# Shaping a nanobody against a Peptoniphilus IMPACT family protein

The target, an IMPACT family protein from Peptoniphilus, possibly a single domain: MYNSILKNGKAEIEIKKSIFIGRAFFVKSEDEALEILKNIKELERSATHNCHAYIIGEDGLTQRYSDDGEPSGTAGIPMLEVLKKEEMKNVLVIVTRYF

The starting nanobody: EVQLQASGGGLVQAGGSLRLSCAASGRTDNINYMAWFRQAPGKEREFVTAITKIGGSGSYTDSVKGRFTISRDNAKNTVYLEMNSLKPEDTAVYYCATDKKDKTITLSKTSSYDYWGQGTQVTVSS

This is the structural model for those sequences.
């Protein structure tokens, strides 16, 4: 049993003068996730960081995270942990940070 | 390079507990995942559990969920496997392994891991 999303999502918040844009996508494969990530990094190419995490497959054992220049473990791991705790599969999350 | 030393195996009766340790030494600064696999006689090496070195919760194969817990002590570059409610079918040589690359990993595939320890025997008697 696993959870996923019905449609892609986007949210924006400001914390301590940084703007964070969070996006979530349904993905069926690593190739699909990486293509979306490429497109978002181009769209937000002026951003300081474009961090991501995904879990693909019902077993949840195909995983990736990246801090994209944030200090190690401070962005990608928390995002991956949310996916694990919510039992989400076939989901890519991307958080874009503007200082 | 990375060297891995697994320890803590032994003989235990069914229902008992053991704690395994896997200590990493050498160039450990880029370790991404640390994992446990096991191999019973006549069988292929199979995935048990994995955890990222720097944070987060473990991922587990279904047969050990709720009984086994992986944890880490980053000061010692060591991961632990707490094994509870042991069953005879848990009898195997337990190997630890690491992945040092920031890439997509399929945790259950041995080919995802760059470095392997020697293994430690766990025997669960009925």
């Amino acid at each position: 049993m696993y959870n996923s999303i019905l449609k892609n999502g986007k949210a924006e918040i400001e914390i301590k003068k940084s703007i964070f844009i969070g996006r979530a996508f349904f993905v069926k494969s690593e190739d699909e996730a990486l293509e979306i990530l490429k497109n978002i990094k181009e769209l937000e190419r002026s951003a300081t960081h474009n961090c991501h995490a995904y879990i693909i497959g019902e077993d949840g054992l195909t995983q990736r995270y990246s801090d994209d220049g944030e200090p190690s473990g401070t962005a990608g791991i928390p995002m991956l942990e949310v996916l694990k705790k919510e039992e989400m599969k076939n989901v890519l999350v991307i958080v874009t940070r503007y200082f | 390079e990375v060297q891995l030393q697994a320890s803590g195996g032994g003989l235990v009766q069914a229902g008992g507990s053991l704690r395994l340790s896997c200590a990493a030494s050498g160039r450990t600064d880029n370790i991404n995942y640390m994992a446990w696999f096991r191999q019973a006689p006549g069988k292929e090496r199979e995935f048990v559990t994995a955890i990222t070195k720097i944070g987060g919760s473990g991922s587990y194969t279904d047969s050990v969920k709720g009984r086994f817990t992986i944890s880490r002590d980053n000061a010692k570059n060591t991961v632990y496997l707490e094994m509870n409610s042991l069953k005879p079918e848990d009898t195997a040589v337990y190997y630890c392994a690491t992945d040092k690359k920031d890439k997509t990993i399929t945790l259950s595939k041995t080919s995802s891991y760059d470095y392997w320890g020697q293994g430690t025997q766990v025997t669960v008697s009925s």

Numbering runs sequentially along each chain, without an antibody scheme. Every structure and binding effect here is computed rather than measured, and may be mistaken.

The target's site spans a strand and adjoining loop from Leu61 to Tyr65, a helical face bearing Ile77, Leu80, Glu81, Lys84 and Lys85, and nearby Glu30, Tyr54, Ser72 and Gly73. Of the nanobody's three binding loops, CDR3 pairs backbone to backbone with the strand, CDR2 faces the helix, and CDR1 reaches target Gln63 and Tyr65. Each swap is made in the best nanobody so far, the working design.

## CDR2 and CDR3 along the helix and strand

Q: What happens if we change serine 59 to aspartate in CDR2, with lysine 103 to arginine and threonine 104 to isoleucine in CDR3?

A: Predicted affinity falls sharply, and no reliable pose emerges. Originally, Ser59 hydrogen bonds to target Gln63, Lys103 grazes target Arg64, and Thr104 packs against target Glu30 and Tyr54, hydrogen bonding to the latter. Isoleucine lacks threonine's hydroxyl, which may matter, but three swaps share the blame.

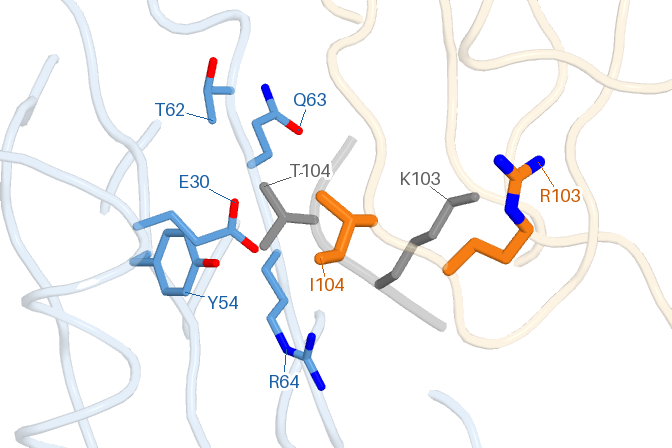
Threonine 104 to isoleucine and lysine 103 to arginine, laid onto the earlier pose near Glu30, Tyr54 and Arg64, with old side chains gray, new ones orange and target residues blue. These views use one predicted model apiece and draw its polar contacts as dashes; a bond that most other predictions lack is treated as absent in the text.

Q: What about serine 57 to isoleucine in CDR2, with leucine 107 to phenylalanine and serine 108 to threonine in CDR3?

A: Predicted affinity drops steeply, leaving the binding mode uncertain. Ser57 normally hydrogen bonds to target Glu81 and Lys84. Leu107 rests on target Leu61 and Gln63, and Ser108 brushes that leucine. A rigid ring might crowd this spot, though nothing isolates it.

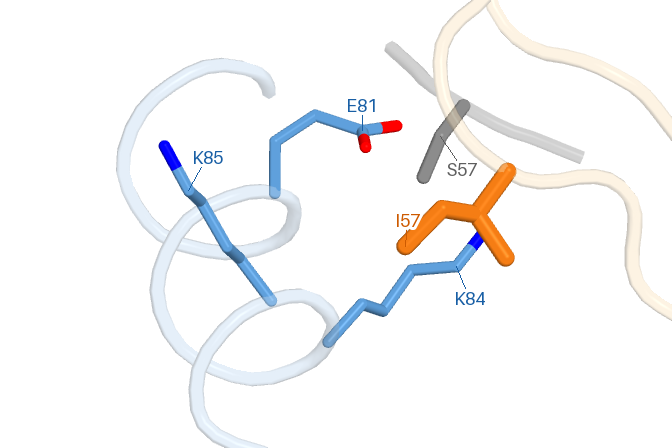
Serine 57 to isoleucine beside target Glu81, Lys84 and Lys85.

Q: Suppose CDR3 takes threonine 104 to tryptophan, threonine 106 to methionine and serine 108 to glutamate?

A: A large fall in predicted affinity follows, with no dependable pose. Thr106 and Ser108 only skim the target around Leu61, whereas Thr104 bonds to target Tyr54. All three replacements are bigger and may not fit.

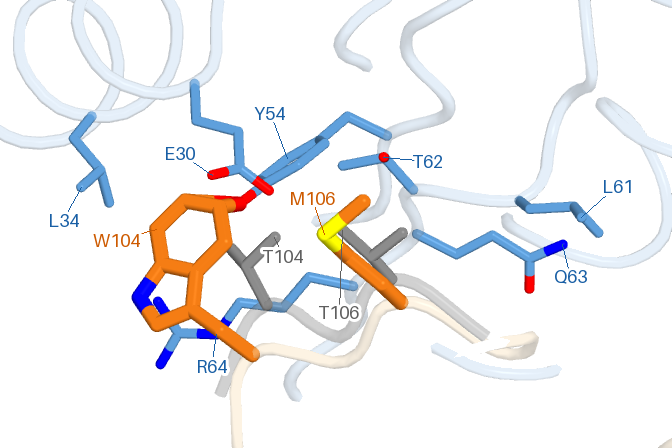
Threonine 104 to tryptophan and threonine 106 to methionine near target Glu30, Tyr54, Leu61 and Thr62.

Q: And threonine 52 to glutamate, serine 57 to glycine and leucine 107 to methionine?

A: Predicted affinity falls far, and the model cannot place the nanobody with confidence. Glutamate brings charge where Thr52 packs on the target's nonpolar Ile77, glycine removes the hydroxyl that bonds to target Glu81, and methionine is floppier than leucine. Any could contribute.

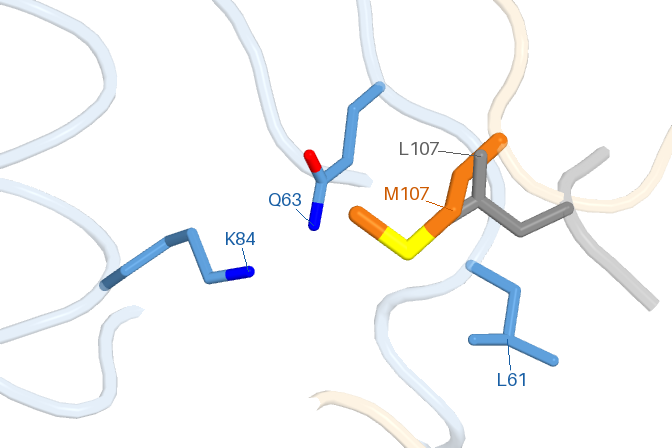
Leucine 107 to methionine beside target Leu61 and Gln63.

## The loops around Leu61, Gln63 and Ile77

Q: What does isoleucine 31 to threonine do in CDR1?

A: Predicted affinity holds steady. Neither residue keeps in contact with the target, which probably explains the indifference. The swap is not kept.

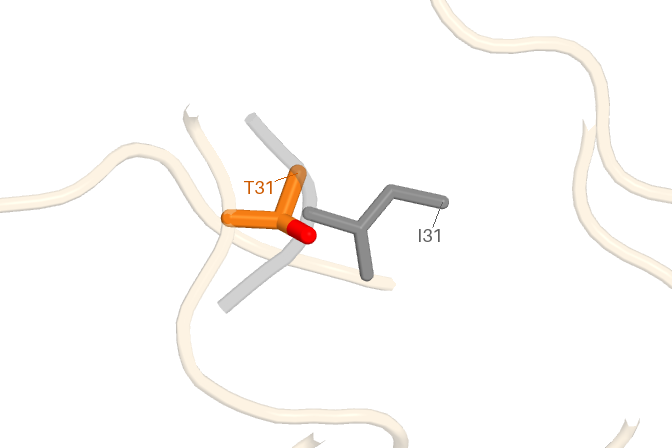
Isoleucine 31 to threonine, with no target residue near enough to draw.

Q: How does leucine 107 to isoleucine fare?

A: Predicted affinity is about unchanged. Isoleucine preserves the backbone bond to target Leu61 and the packing on Leu61 and Gln63. Nearby, Thr106 and Ser108 gain packing, while Thr104 loses some and Ile105 loses its backbone bond to target Gln63. The trade seems even, and leucine stays.

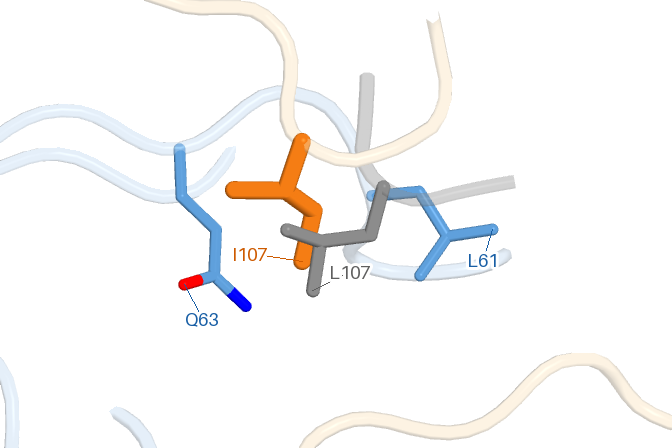
Leucine 107 to isoleucine against target Leu61 and Gln63.

Q: What comes of tyrosine 33 to histidine in CDR1?

A: Predicted affinity plunges, and no trustworthy pose remains. Tyr33 hydrogen bonds to target Gln63. Histidine can form such bonds too, but its shorter side chain may fail to span the gap.

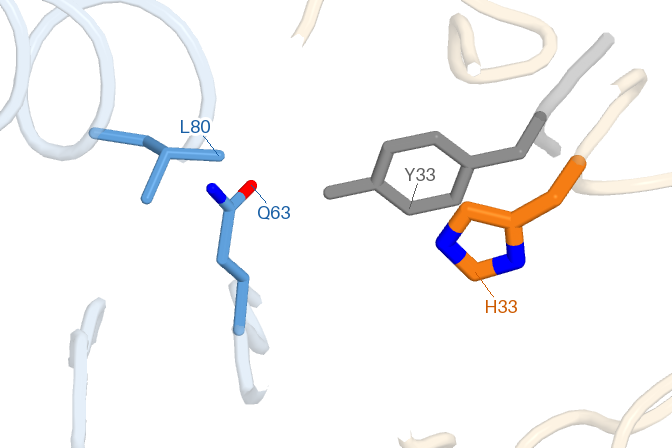
Tyrosine 33 to histidine near target Gln63 and Leu80.

Q: What if we pair isoleucine 54 to phenylalanine in CDR2 with isoleucine 105 to valine in CDR3?

A: There is no real change in predicted affinity. Phe54 adds target Ser72 to the existing packing on Gly73 and Ile77, while Val105 loses the backbone bond to target Gln63. The effects may cancel, and neither swap is kept.

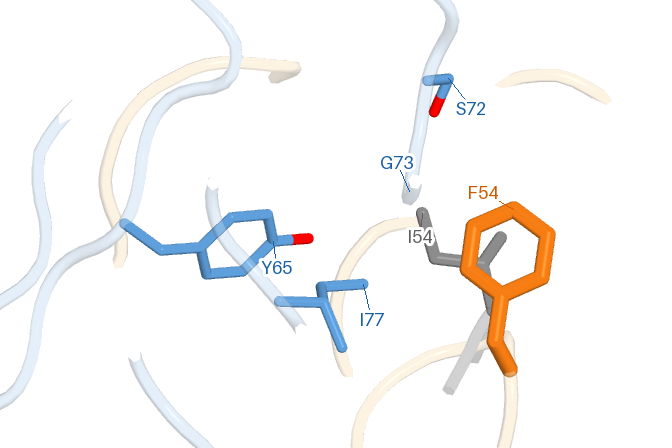
Isoleucine 54 to phenylalanine over target Ser72, Gly73 and Ile77.

Q: And threonine 52 to asparagine, isoleucine 54 to valine and serine 108 to tyrosine?

A: Predicted affinity falls, with no convincing pose. A more polar residue at 52 and a smaller one at 54 may cover target Ile77 poorly, though the added bulk near target Leu61 could also be responsible.

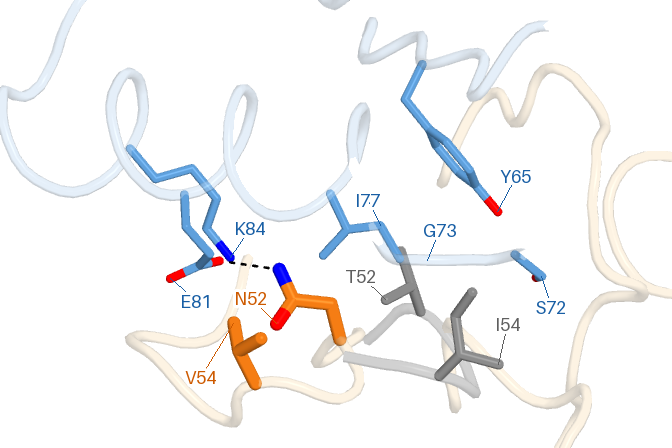
Threonine 52 to asparagine and isoleucine 54 to valine near target Gly73 and Ile77.

## Positions facing Arg64 and the helix

Q: What does lysine 103 to arginine do alone?

A: Predicted affinity rises, and this becomes the working design. Lysine grazes target Arg64; arginine grazes both Arg64 and Gln63. Such faint contacts do not explain the gain, but it suggests the first design suffered from its other swaps.

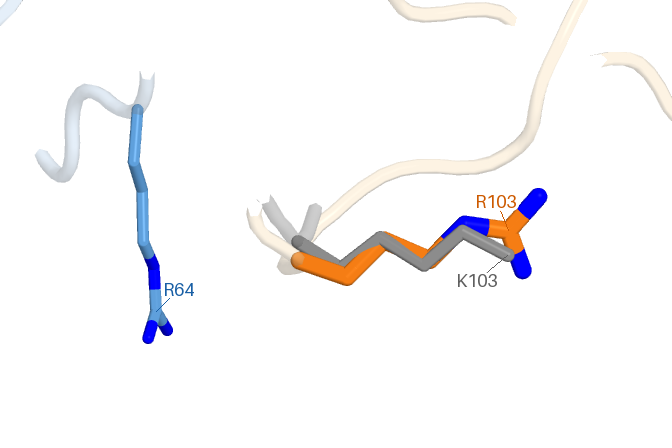
Lysine 103 to arginine beside target Arg64.

Q: How about threonine 52 to proline?

A: Predicted affinity falls. In the working design, Thr52 only brushes target Tyr65 and Ile77. Proline packs on Ile77, but Ile54 loses its own hold there, and Thr104 loses a hydrogen bond to target Glu30. Those losses may outweigh the gain.

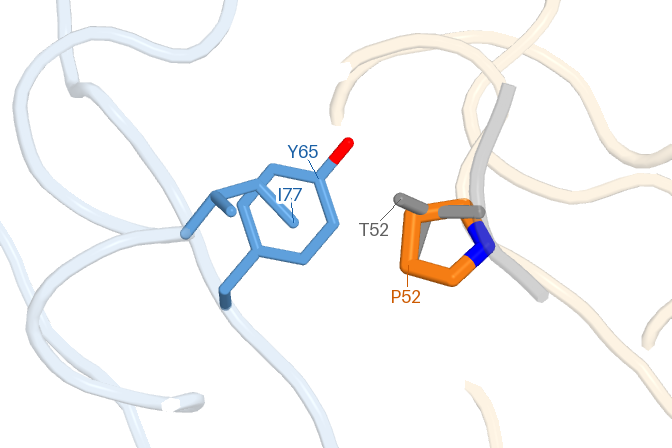
Threonine 52 to proline near target Tyr65 and Ile77.

Q: And glycine 56 to threonine, also in CDR2?

A: Predicted affinity falls heavily, without a reliable pose. Gly56 makes only glancing contact with target Glu81. Glycine permits backbone shapes that threonine resists, so the loop, with its present neighbours, may be strained.

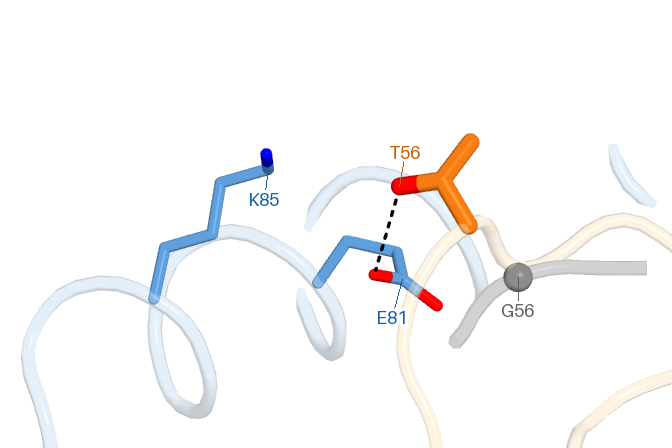
Glycine 56 to threonine near target Glu81 and Lys85.

Q: What happens when threonine 52 to proline, glycine 56 to threonine and serine 57 to isoleucine come together?

A: Predicted affinity rises, and all three enter the working design. Pro52 packs on target Ile77, and Thr56 bonds to target Glu81 through both backbone and side chain. Ile57 gives up serine's hydroxyl bond but keeps the backbone bonds to target Glu81 and Lys84, and packs on both and on Lys85. These long charged side chains have nonpolar stems that suit isoleucine.

Two of the swaps hurt singly, so the loop probably works as a unit, with Thr56 perhaps replacing the lost hydroxyl. Ile57 is never tested alone.

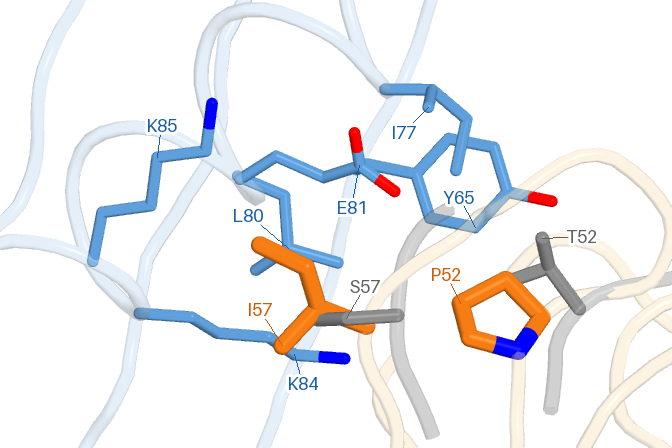
Serine 57 to isoleucine and threonine 52 to proline along target Ile77, Glu81, Lys84 and Lys85.

## CDR1 and the surface around Tyr65

Q: What follows from tyrosine 33 to leucine?

A: The fall in predicted affinity is large. Tyr33 by now packs on target Tyr65 as well as bonding to Gln63, whereas leucine makes no lasting contact. Extra packing by Thr104 and Ser108 does not compensate. Like histidine, leucine may be too short.

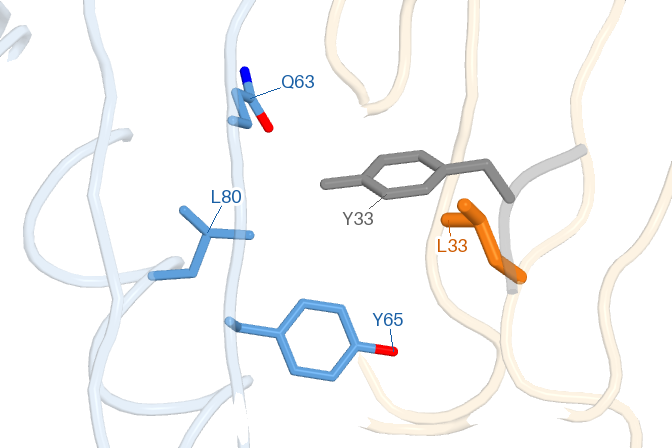
Tyrosine 33 to leucine near target Gln63, Tyr65 and Leu80.

Q: What about asparagine 32 to aspartate, tyrosine 33 to tryptophan and isoleucine 54 to phenylalanine?

A: Predicted affinity rises, so the trio is carried forward. Asp32 retains asparagine's bond and packing with target Tyr65. Trp33 trades tyrosine's contacts for packing on target Gln63 and Leu80, suggesting that size and reach matter more than the hydroxyl. Phe54 leaves target Ile77 to lie over Ser72 and Gly73, and Thr104 gains packing on target Arg64. No single swap can take the credit.

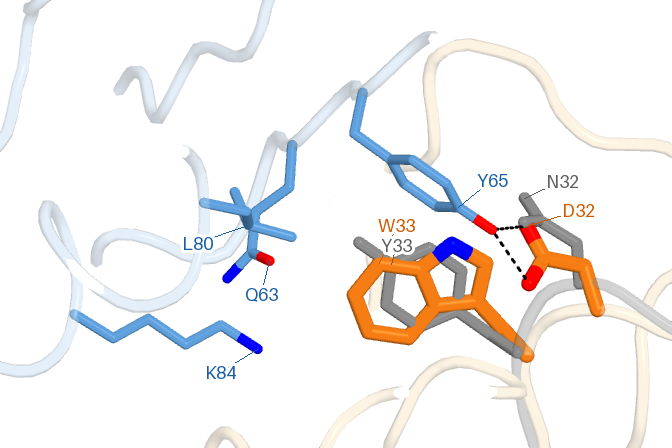
Tyrosine 33 to tryptophan and asparagine 32 to aspartate near target Gln63, Tyr65 and Leu80.

Q: Suppose we make aspartate 32 to tyrosine, plus lysine 100 to leucine in CDR3?

A: Up goes predicted affinity, and both join the working design. Tyr32 still packs on target Tyr65, now bonding to it through the backbone. Trp33 and Pro52 also close onto Tyr65, and Leu107 packs on target Gln63, though Thr104 leaves Arg64. The cluster of rings plausibly helps. Neither residue at 100 steadily touches the target, but an indirect effect remains possible.

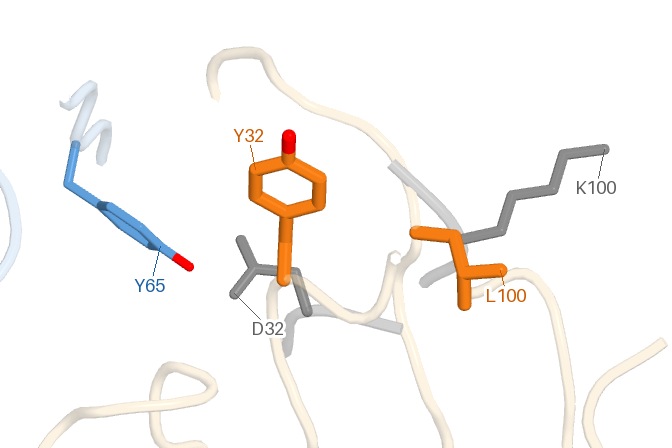
Aspartate 32 to tyrosine and lysine 100 to leucine, with target Tyr65.

## Backbone bonds and the side chains beside them

Q: How do threonine 56 to isoleucine and isoleucine 105 to tyrosine fare?

A: Predicted affinity falls sharply. Both positions keep their backbone bonds, but Ile56 has no hydroxyl for target Glu81. Thr104 also loses its bond to target Glu30 and its packing on Tyr54, perhaps displaced by the bulky Tyr105.

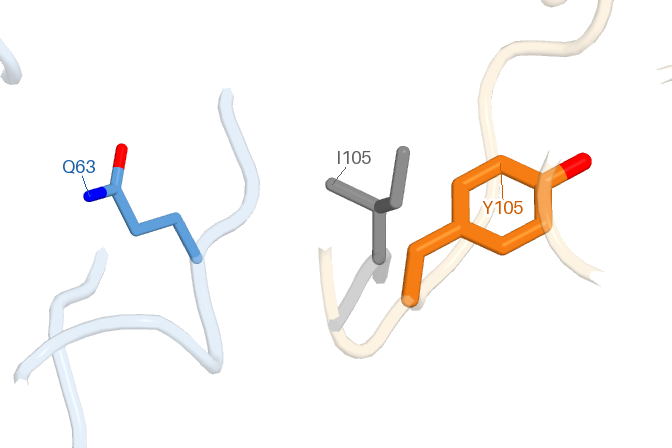
Isoleucine 105 to tyrosine beside target Gln63.

Q: What of tyrosine 32 to phenylalanine with leucine 107 to glycine?

A: Predicted affinity takes a steep fall. Phe32 packs on target Tyr65 but loses the backbone bond. Gly107 keeps its backbone bond to target Leu61, yet has no side chain to cover Leu61 and Gln63. Either loss could be costly.

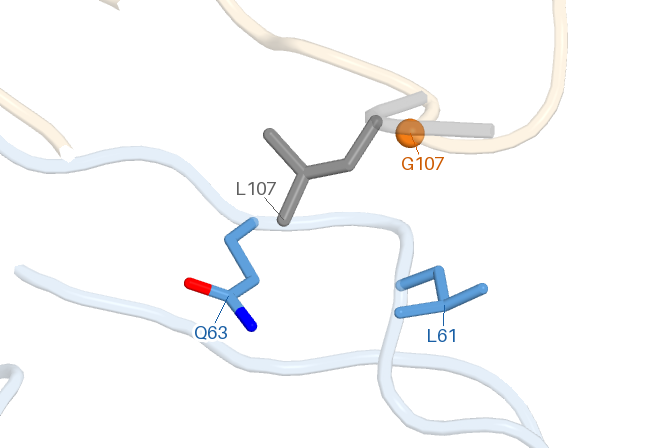
Leucine 107 to glycine beside target Leu61 and Gln63.

Q: And tyrosine 32 to lysine, glycine 58 to arginine and serine 59 to aspartate?

A: Predicted affinity falls a long way. Lys32 keeps the contacts with target Tyr65, while Arg58 loses glycine's light touch on target Lys84. Asp59 still bonds to target Gln63, packs on Leu61, and turns serine's bond with Lys84 into a salt bridge. However, Ile57 loses its backbone bond to that lysine, and Leu107 its packing on target Gln63. A new charge pair apparently cannot offset the other changes.

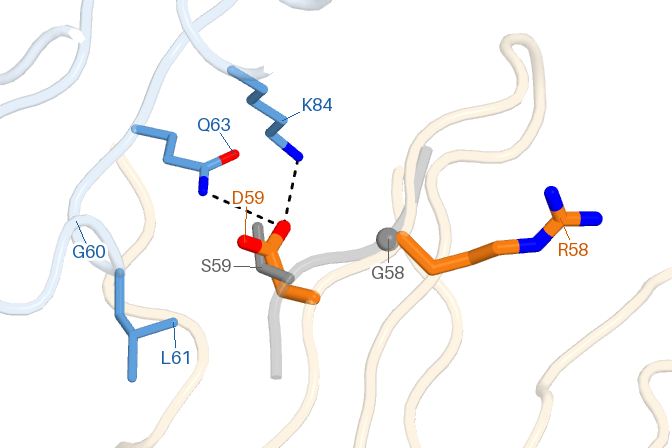
Serine 59 to aspartate and glycine 58 to arginine near target Leu61, Gln63 and Lys84.

## What this target asks of a binder

The best design carries Tyr32, Trp33, Pro52, Phe54, Thr56, Ile57, Leu100 and Arg103. Its predicted affinity is far above that of the start, and its interface is modelled with confidence.

Its sequence: EVQLQASGGGLVQAGGSLRLSCAASGRTDNIYWMAWFRQAPGKEREFVTAIPKFGTIGSYTDSVKGRFTISRDNAKNTVYLEMNSLKPEDTAVYYCATDLKDRTITLSKTSSYDYWGQGTQVTVSS

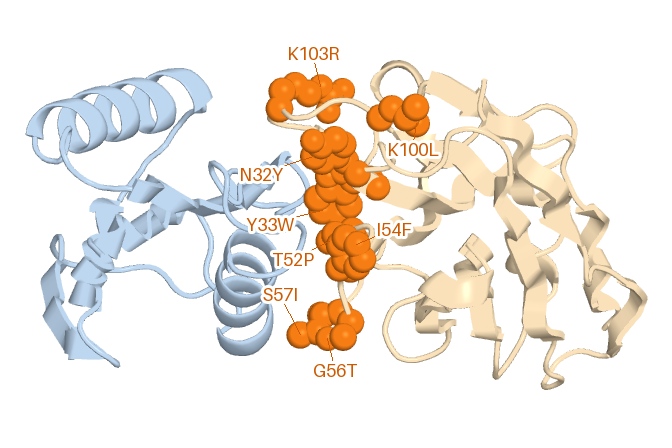
The final complex, with the target pale blue, the nanobody pale orange and side chains that differ from the start as orange spheres.

Along the strand, the predictions favor backbone pairing from nanobody positions 105 and 107, with leucine or isoleucine at 107 covering target Leu61, which framework Phe47 also touches. Small hydroxyl residues accompany this pairing: Thr104 bonds to target Glu30 and Tyr54, Thr106 to target Thr62, and Ser59 to target Gln63 and Lys84. Nanobody Asp102 forms a salt bridge with target Arg64, and arginine is preferred to lysine at 103.

Around target Tyr65 and Leu80, the predictions favor a large aromatic residue at 33, with tyrosine beside it at 32. On the helix they favor Pro52, Thr56 and Ile57 as a set, combining nonpolar packing with a hydroxyl for target Glu81, while phenylalanine fits at 54.

They argue against shorter side chains at 33, and against introducing Pro52 or Thr56 alone. With less certainty, since these swaps come in groups, they also discourage bulky nonpolar residues at 104, glycine at 107, and added charges at 58 and 59.